# Mutating a helical minibinder against ribosomal protein uS17

The starting design was a 78-residue helical minibinder for which modelling found no reliable placement on its target, the bacterial small ribosomal subunit protein uS17. All structures and effects described here were computed, and none was measured in an experiment.

Target sequence: MEERLDTQNRSNQNAVKQSKPKEKIGKVVSTKMAKTAVVMVSRHKAHPRYKKIVVVRKKFYAHDEEGLAKEGDTVRIQECRPLSRLKRWKVVEVLKS

Starting design: GPGNESEEELARNRERYMRLYDLFDELEDNGELSMRRLRRIFRRLEDIYEKTDDADLRDQIEVLMDNVRDAMAELAAQ

In silico complex, binder last:
Amino acid sequence: MEERLDTQNRSNQNAVKQSKPKEKIGKVVSTKMAKTAVVMVSRHKAHPRYKKIVVVRKKFYAHDEEGLAKEGDTVRIQECRPLSRLKRWKVVEVLKS
Amino acid sequence: GPGNESEEELARNRERYMRLYDLFDELEDNGELSMRRLRRIFRRLEDIYEKTDDADLRDQIEVLMDNVRDAMAELAAQ
Repeated sequence: MEERLDTQNRSNQNAVKQSKPKEKIGKVVSTKMAKTAVVMVSRHKAHPRYKKIVVVRKKFYAHDEEGLAKEGDTVRIQECRPLSRLKRWKVVEVLKS
Repeated sequence: GPGNESEEELARNRERYMRLYDLFDELEDNGELSMRRLRRIFRRLEDIYEKTDDADLRDQIEVLMDNVRDAMAELAAQ
């Protein structure tokens, strides 16, 4: 009993402490600022009235320290809570050029 | 350029921006966006935009204003 609860608690605490930052995949629409990519992320959403799938887009301001991203690239961005209060996202991988 | 905005004022303007960013995200995630709240957020972003001459902050504000404008359009379509 105690070992199950301890294991479950440690696993839950480890999952929270080790939980990965949120990630998004999107298309780079601008790199006009140095070390920065503006990434458009699309998601599909059921329209509440018509019950059809609609595409909702949102732009994210992501840090790109190494200049990996170019306009038009598909990239993965990751939430970066510890790195900067100014940028909440960073480019971690270019998936498709 | 940046000589009109002190480092302390820039830090304050950045903090104002981040609070609006977090507020918009929170309201969006909780399904609590309304046209009144969106217009208020947009006007506050415009105020910061007019007061800062930091190019990076201005660009971030423009991106967030685009997102807020898109959210207003989505609400109006419902």

Each variant was made from, and compared with, the parent sequence, meaning the best design up to that point. All mutations were in the binder.

1. In the E15D+Y21F variant, the predicted interaction with the target was weakened. Both mutations lay in helix 1, where one shortened an acidic side chain and the other removed the hydroxyl from an aromatic ring. Neither design had a dependable placement, so no contact could explain the decline.

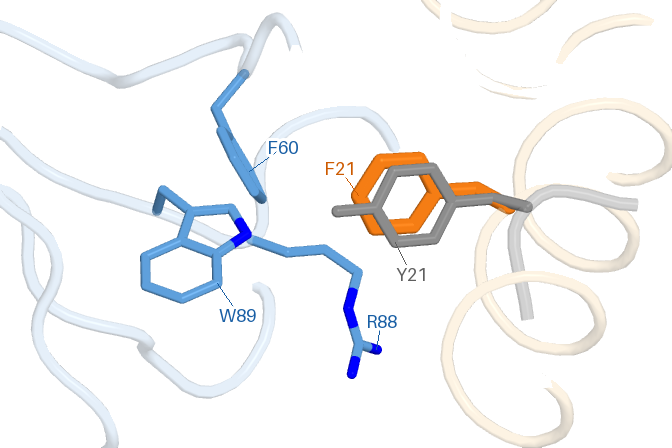
Y21F is shown near target Phe60, Arg88 and Trp89, with the old side chain gray, the new one orange and target residues blue, as in all close-ups. Dashes in these pictures mark polar contacts in a single prediction; the description keeps to bonds found in a majority of the models.

2. When D66T+E74L was introduced, the computed verdict for binding was impairment. The pair removed two negative charges from helix 3. That may have been unhelpful against a target rich in lysine and arginine, but the binding geometry remained uncertain.

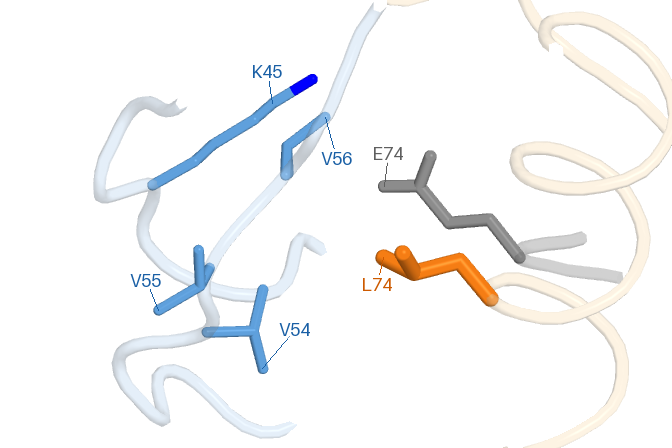
E74L is shown with target Lys45, Val54, Val55 and Val56.

3. Modelled next was E28S+D59Y, which appeared to impair binding. An acid in helix 1 became a small polar residue, and an acid in helix 3 became a bulky aromatic one. With no trustworthy complex and both changes made together, the cause was unresolved.

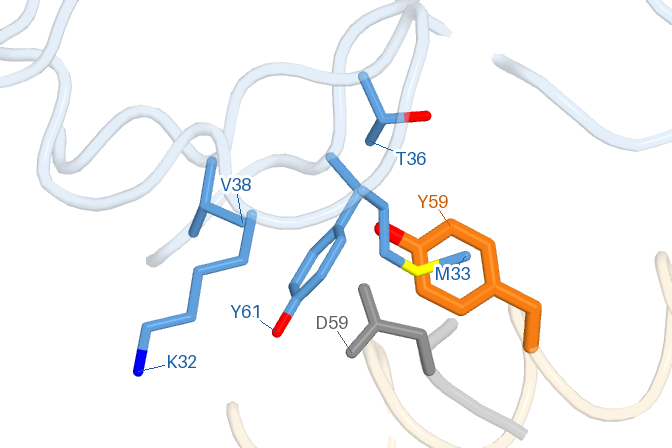
D59Y is shown with target Lys32, Met33, Thr36, Val38 and Tyr61.

4. With R14M+D66N on the binder, predicted binding went down relative to the parent sequence. The mutations neutralized a positive charge in helix 1 and a negative one in helix 3, leaving the net charge unchanged. The binder still had no settled position from which to read contacts.

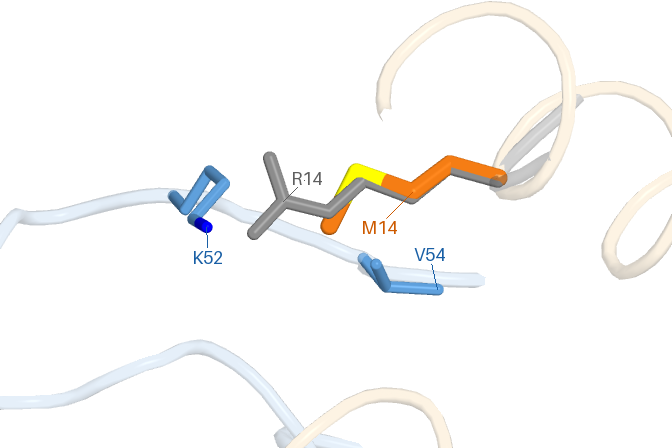
R14M is shown near target Lys52 and Val54, with the parent binder superposed on the variant's pose.

5. As a variant of the parent sequence, N67H was predicted to be a weaker binder. A small amide in helix 3 gave way to a larger imidazole ring. Both groups can form hydrogen bonds, but the models were too uncertain to identify a partner for either.

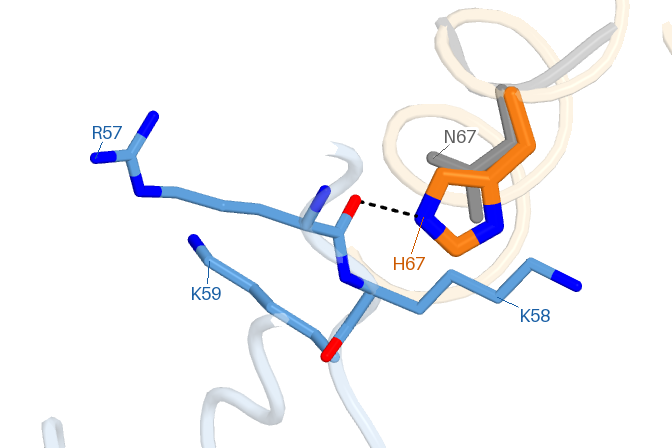
N67H is shown near target Arg57, Lys58 and Lys59, with the parent binder superposed on the variant's pose.

6. In the M18Q variant, the modelled interaction was weakened. Glutamine kept roughly the length of the methionine in helix 1 while making its tip polar. No reliable interface emerged to account for the result.

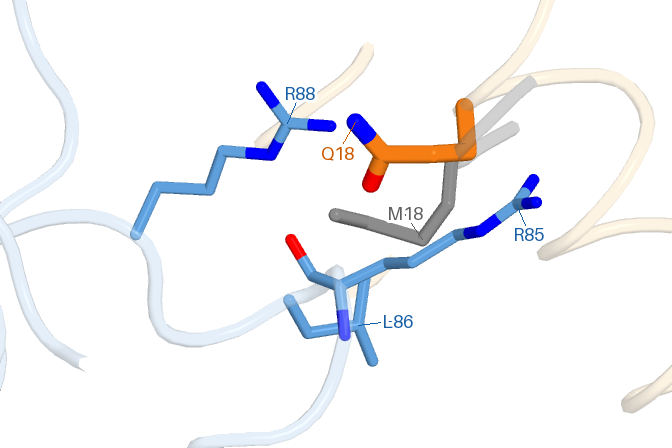
M18Q is shown with target Arg85, Leu86 and Arg88.

7. Introducing V63S+E74D led to a prediction of impaired binding. Helix 3 lost a hydrophobic side chain and had an acid shortened. Serine and aspartate both favor helices rather poorly, which may have contributed, though the placement was again too doubtful to offer an explanation.

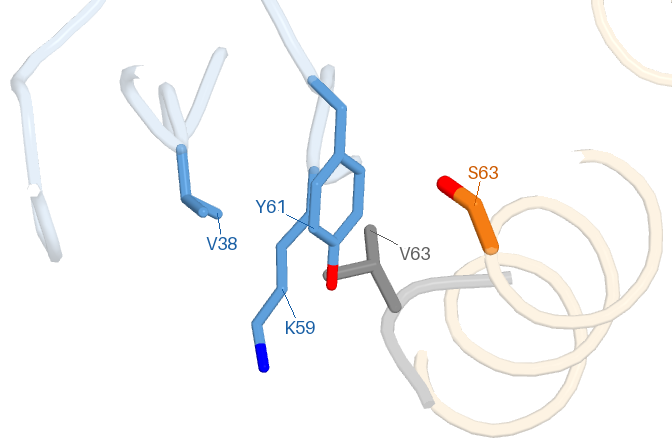
V63S is shown with target Val38, Lys59 and Tyr61.

8. The next variant modelled, D56L+D66P, appeared to impair binding. It removed two acids from helix 3 and put proline in the middle of that helix. Proline lacks the backbone amide hydrogen that helices rely on, so distortion was a plausible cause, although no dependable complex supported it.

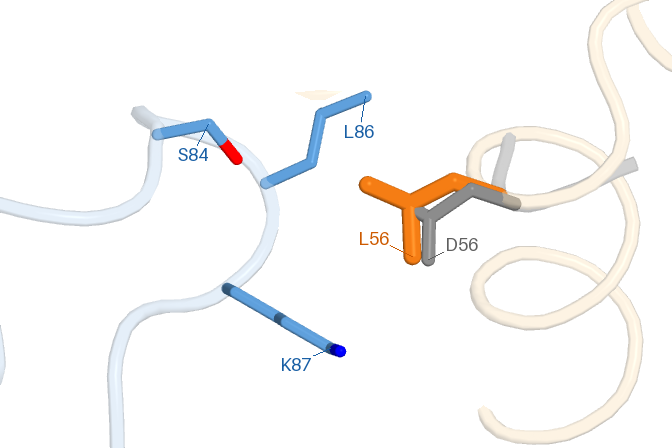
D56L is shown near target Ser84, Leu86 and Lys87, with the parent binder overlaid on the variant's pose.

9. With R14M alone, computed binding was down against the parent sequence. Replacing this helix 1 arginine was therefore unfavorable even without D66N, for reasons the uncertain models did not reveal. The starting design remained the parent sequence.

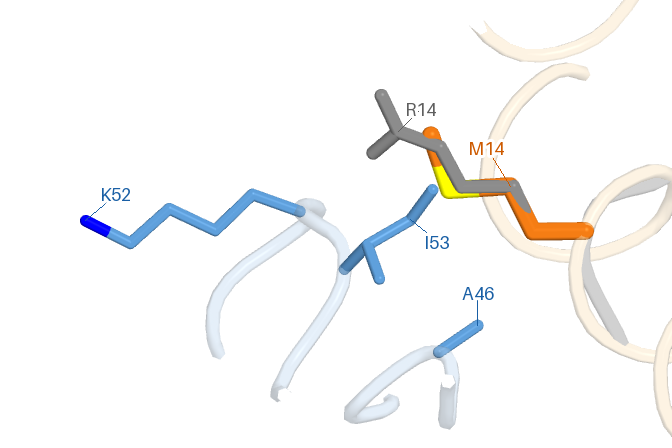
R14M is shown near target Ala46, Lys52 and Ile53, with the parent binder overlaid on the variant's pose.

10. The D56E variant was predicted to be a far stronger binder than the parent sequence. The binder now took up a well-defined position, in which its Glu56, in helix 3, formed a salt bridge with Lys87 in a target loop. Glutamate carries the same charge as aspartate but is one methylene longer and better suited to a helix, so reach or helix stability may have made the difference. D56E was carried forward.

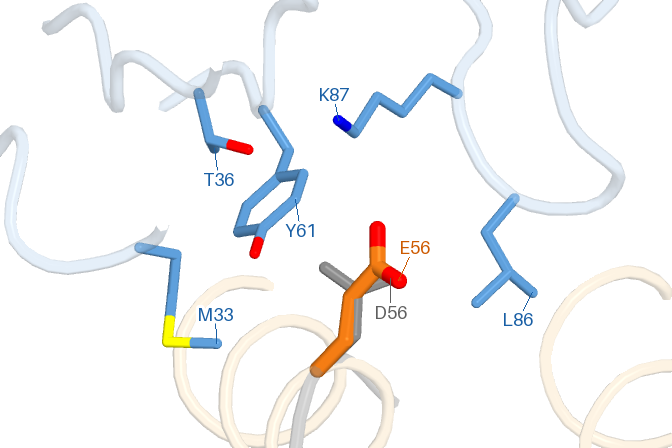
D56E is shown with target Met33, Thr36, Tyr61, Leu86 and Lys87.

11. In the D70M variant, the predicted interaction was strengthened. Binder Asp70, in helix 3, had only grazed target Arg57, whereas methionine lay against both Met40 and Arg57 on the target's strands. A flexible nonpolar chain probably suited the surface offered by a methionine and the aliphatic stem of an arginine. Binder Glu62 also gained a salt bridge with target Lys32, and D70M joined the parent sequence.

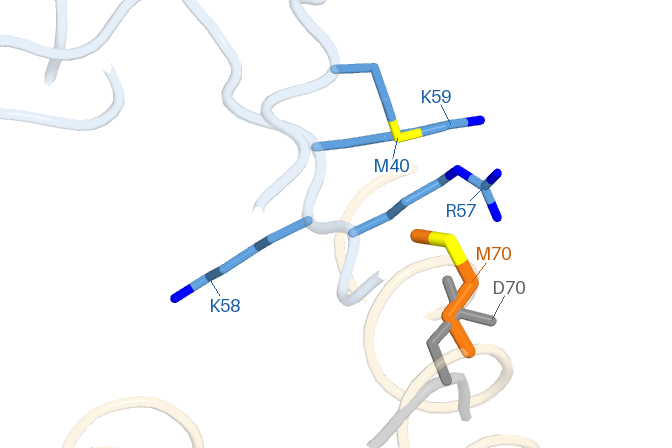
D70M is shown with target Met40, Arg57, Lys58 and Lys59.

12. When A55W+N67Y was introduced, the computed verdict was severe impairment. In the parent's helix 3, Ala55 had just brushed target Met33, while Asn67 had rested against target Lys58 and Lys59 and hydrogen-bonded to the Lys59 backbone. The variant could no longer be placed reliably. A large ring at position 67 may have disrupted that close approach, but the tryptophan could also have been responsible.

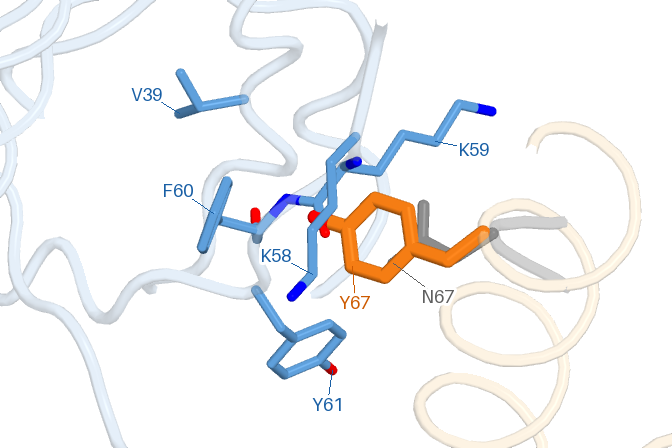
N67Y is shown near target Lys58, Lys59, Phe60 and Tyr61, with the variant superposed on the parent's pose.

13. M70E, when modelled, appeared to impair binding. The methionine's packing against target Met40 and Arg57 was reduced to a marginal contact with Arg57, much as with the original aspartate. Since acids of both lengths fared worse than methionine, this site seemed to reward nonpolar packing despite the nearby positive charge.

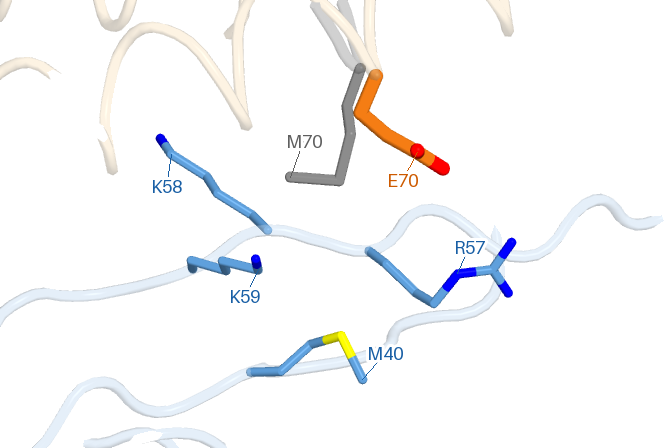
M70E is shown with target Met40, Arg57, Lys58 and Lys59.

14. With E56K+D59S on the binder, predicted binding fell. In this parent's model, Glu56 only skimmed target Met33 and Tyr61, and lysine did the same. One turn along helix 3, Ser59 kept the aspartate's packing on those residues but lost its salt bridge to target Lys32 and its hydrogen bond to Tyr61. Those losses, the added positive charge, or both may have outweighed a new salt bridge from binder Glu15 to target Arg85.

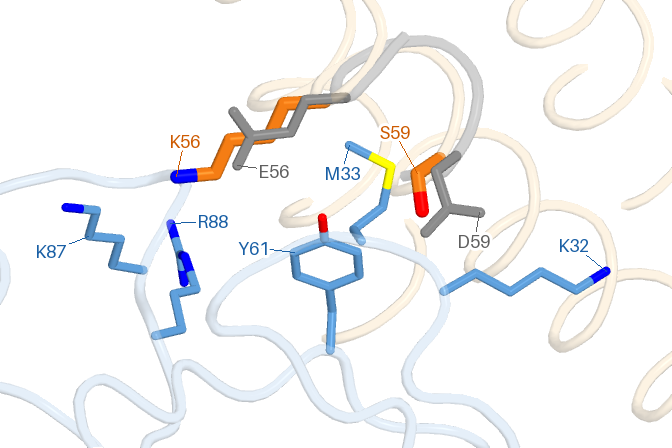
E56K+D59S is shown with target Lys32, Met33, Tyr61, Lys87 and Arg88.

15. As a variant of the parent sequence, V63F was predicted to be a much weaker binder. Val63, midway along helix 3, had nestled against target Val38, Lys59 and Tyr61. Phenylalanine kept these neighbors and also reached target Phe60, but binder Asp59 lost its packing on target Met33 and Tyr61 and its hydrogen bond to Tyr61. The larger ring probably propped the adjacent part of the helix away from the target.

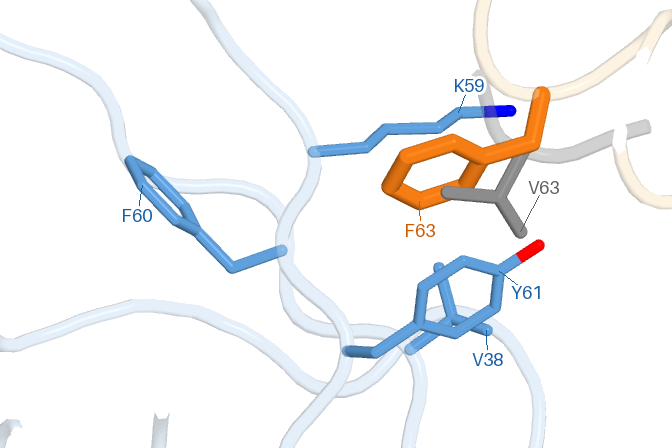
V63F is shown with target Val38, Lys59, Phe60 and Tyr61.

16. In the E56M variant, the computed interaction was essentially preserved. Methionine packed against target Tyr61 and Lys87, where glutamate had made only light contact with Met33 and Tyr61. A negative charge at position 56 thus seemed dispensable in this background, and length or helix preference may have mattered more. With no clear gain, the parent sequence kept Glu56.

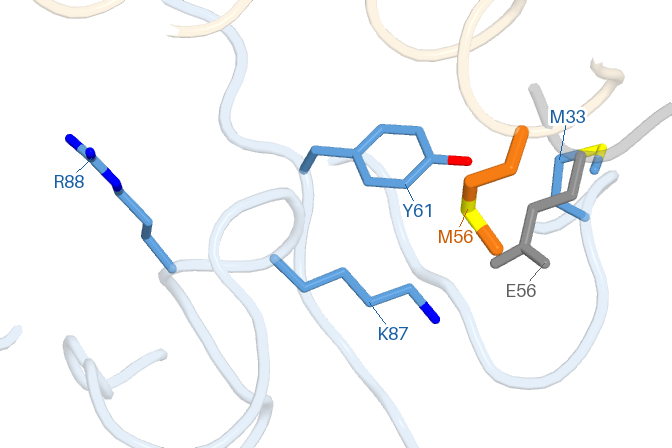
E56M is shown with target Met33, Tyr61, Lys87 and Arg88.

17. Introducing D59T+D66Y gave a prediction of greatly impaired binding. Binder Thr59 retained only the packing on target Tyr61, losing the salt bridge to Lys32. Binder Tyr66 leaned on target Met40 and Lys59 in place of the aspartate's salt bridge to Lys59. The binder shifted, separating its Glu62, Val63 and Met70 from target Lys32, Tyr61 and Met40, respectively. Lost charge pairing and added bulk were both plausible causes.

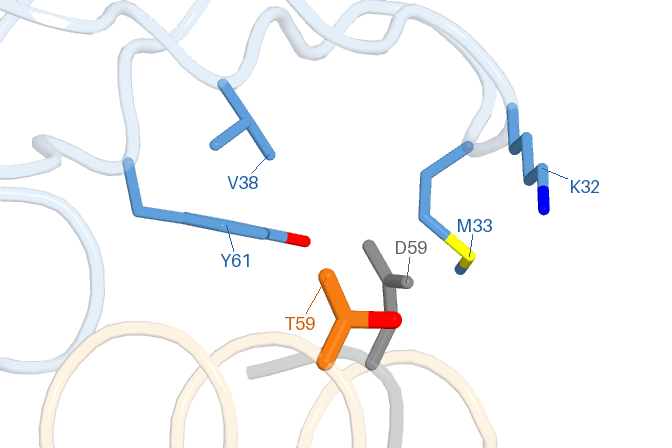
D59T is shown with target Lys32, Met33, Val38 and Tyr61.

18. Modelled on its own, D59G appeared to leave binding about the same. Glycine gave up the aspartate's interactions with target Lys32 and Met33 and kept only a faint contact with Tyr61, while binder Glu62 also lost its bridge to Lys32. The contacts did not explain this tolerance, which cautioned against blaming position 59 alone for the earlier double mutants. Asp59 was retained.

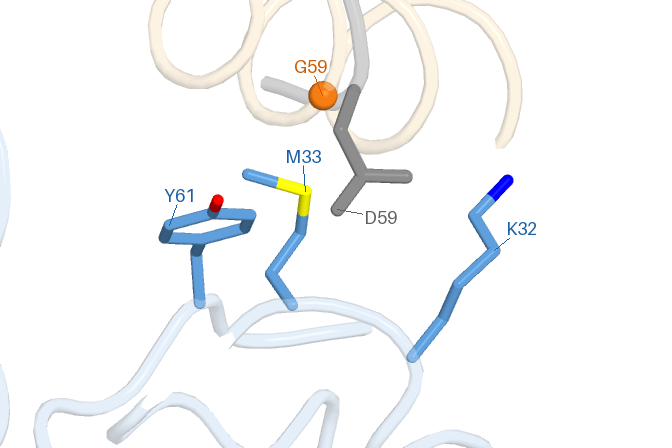
D59G is shown with target Lys32, Met33 and Tyr61.

19. With M18S+E28D on the binder, predicted binding rose above that of the parent sequence. In helix 1, Met18 had rested on target Leu86, whereas Ser18 hydrogen-bonded to target Arg88. Asp28 kept the glutamate's salt bridge to target Lys58, and binder Phe24 gained packing against that lysine. Shorter side chains may have let the helix sit closer, though neither mutation was tested alone. Both were carried forward.

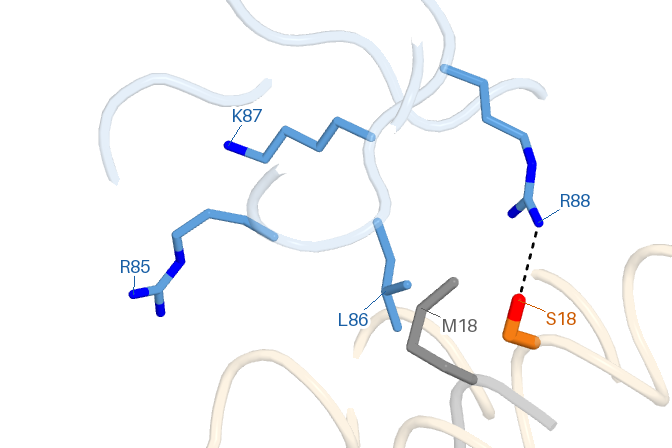
M18S is shown with target Arg85, Leu86, Lys87 and Arg88.

The best design overall carried M18S+E28D+D56E+D70M. It had a confidently modelled interface and was predicted to bind far better than the starting design.

Final design: GPGNESEEELARNRERYSRLYDLFDELDDNGELSMRRLRRIFRRLEDIYEKTDDAELRDQIEVLMDNVRMAMAELAAQ

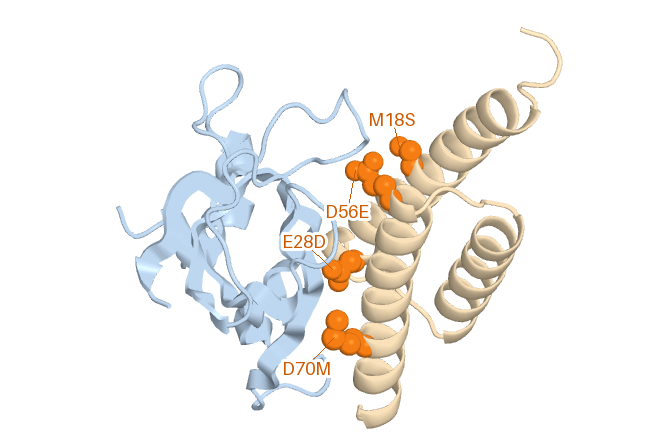
The whole final complex is shown with the target pale blue, the binder pale orange and the side chains that differ from the start as orange spheres.

The predictions favored a binder that placed acids beside the target's basic residues and well-fitted nonpolar side chains against its strands. Along helix 3, this meant compact Val63 against target Val38, Lys59 and Tyr61, the Asn67 amide at the target's Lys59 backbone, and flexible Met70 over target Met40 and Arg57. Around them, binder Asp59 and Glu62 paired with target Lys32, and Asp66 with target Lys59. Binder Glu56 bridged to target Lys87 in the final model, although methionine at 56, like glycine at 59, had been tolerated.

Along helix 1, the favored design set Arg14 and Tyr17 against target Leu86. Small polar Ser18, aromatic Tyr21 and acidic Asp22 met target Arg88, while Phe24, Asp25 and Asp28 gathered around target Lys58.

The predictions argued against aspartate at binder position 56, an acid at 70 and a bulky ring at 63. They also disfavored every variant that replaced Asp66 or put a ring at 67, although most of those carried a second mutation.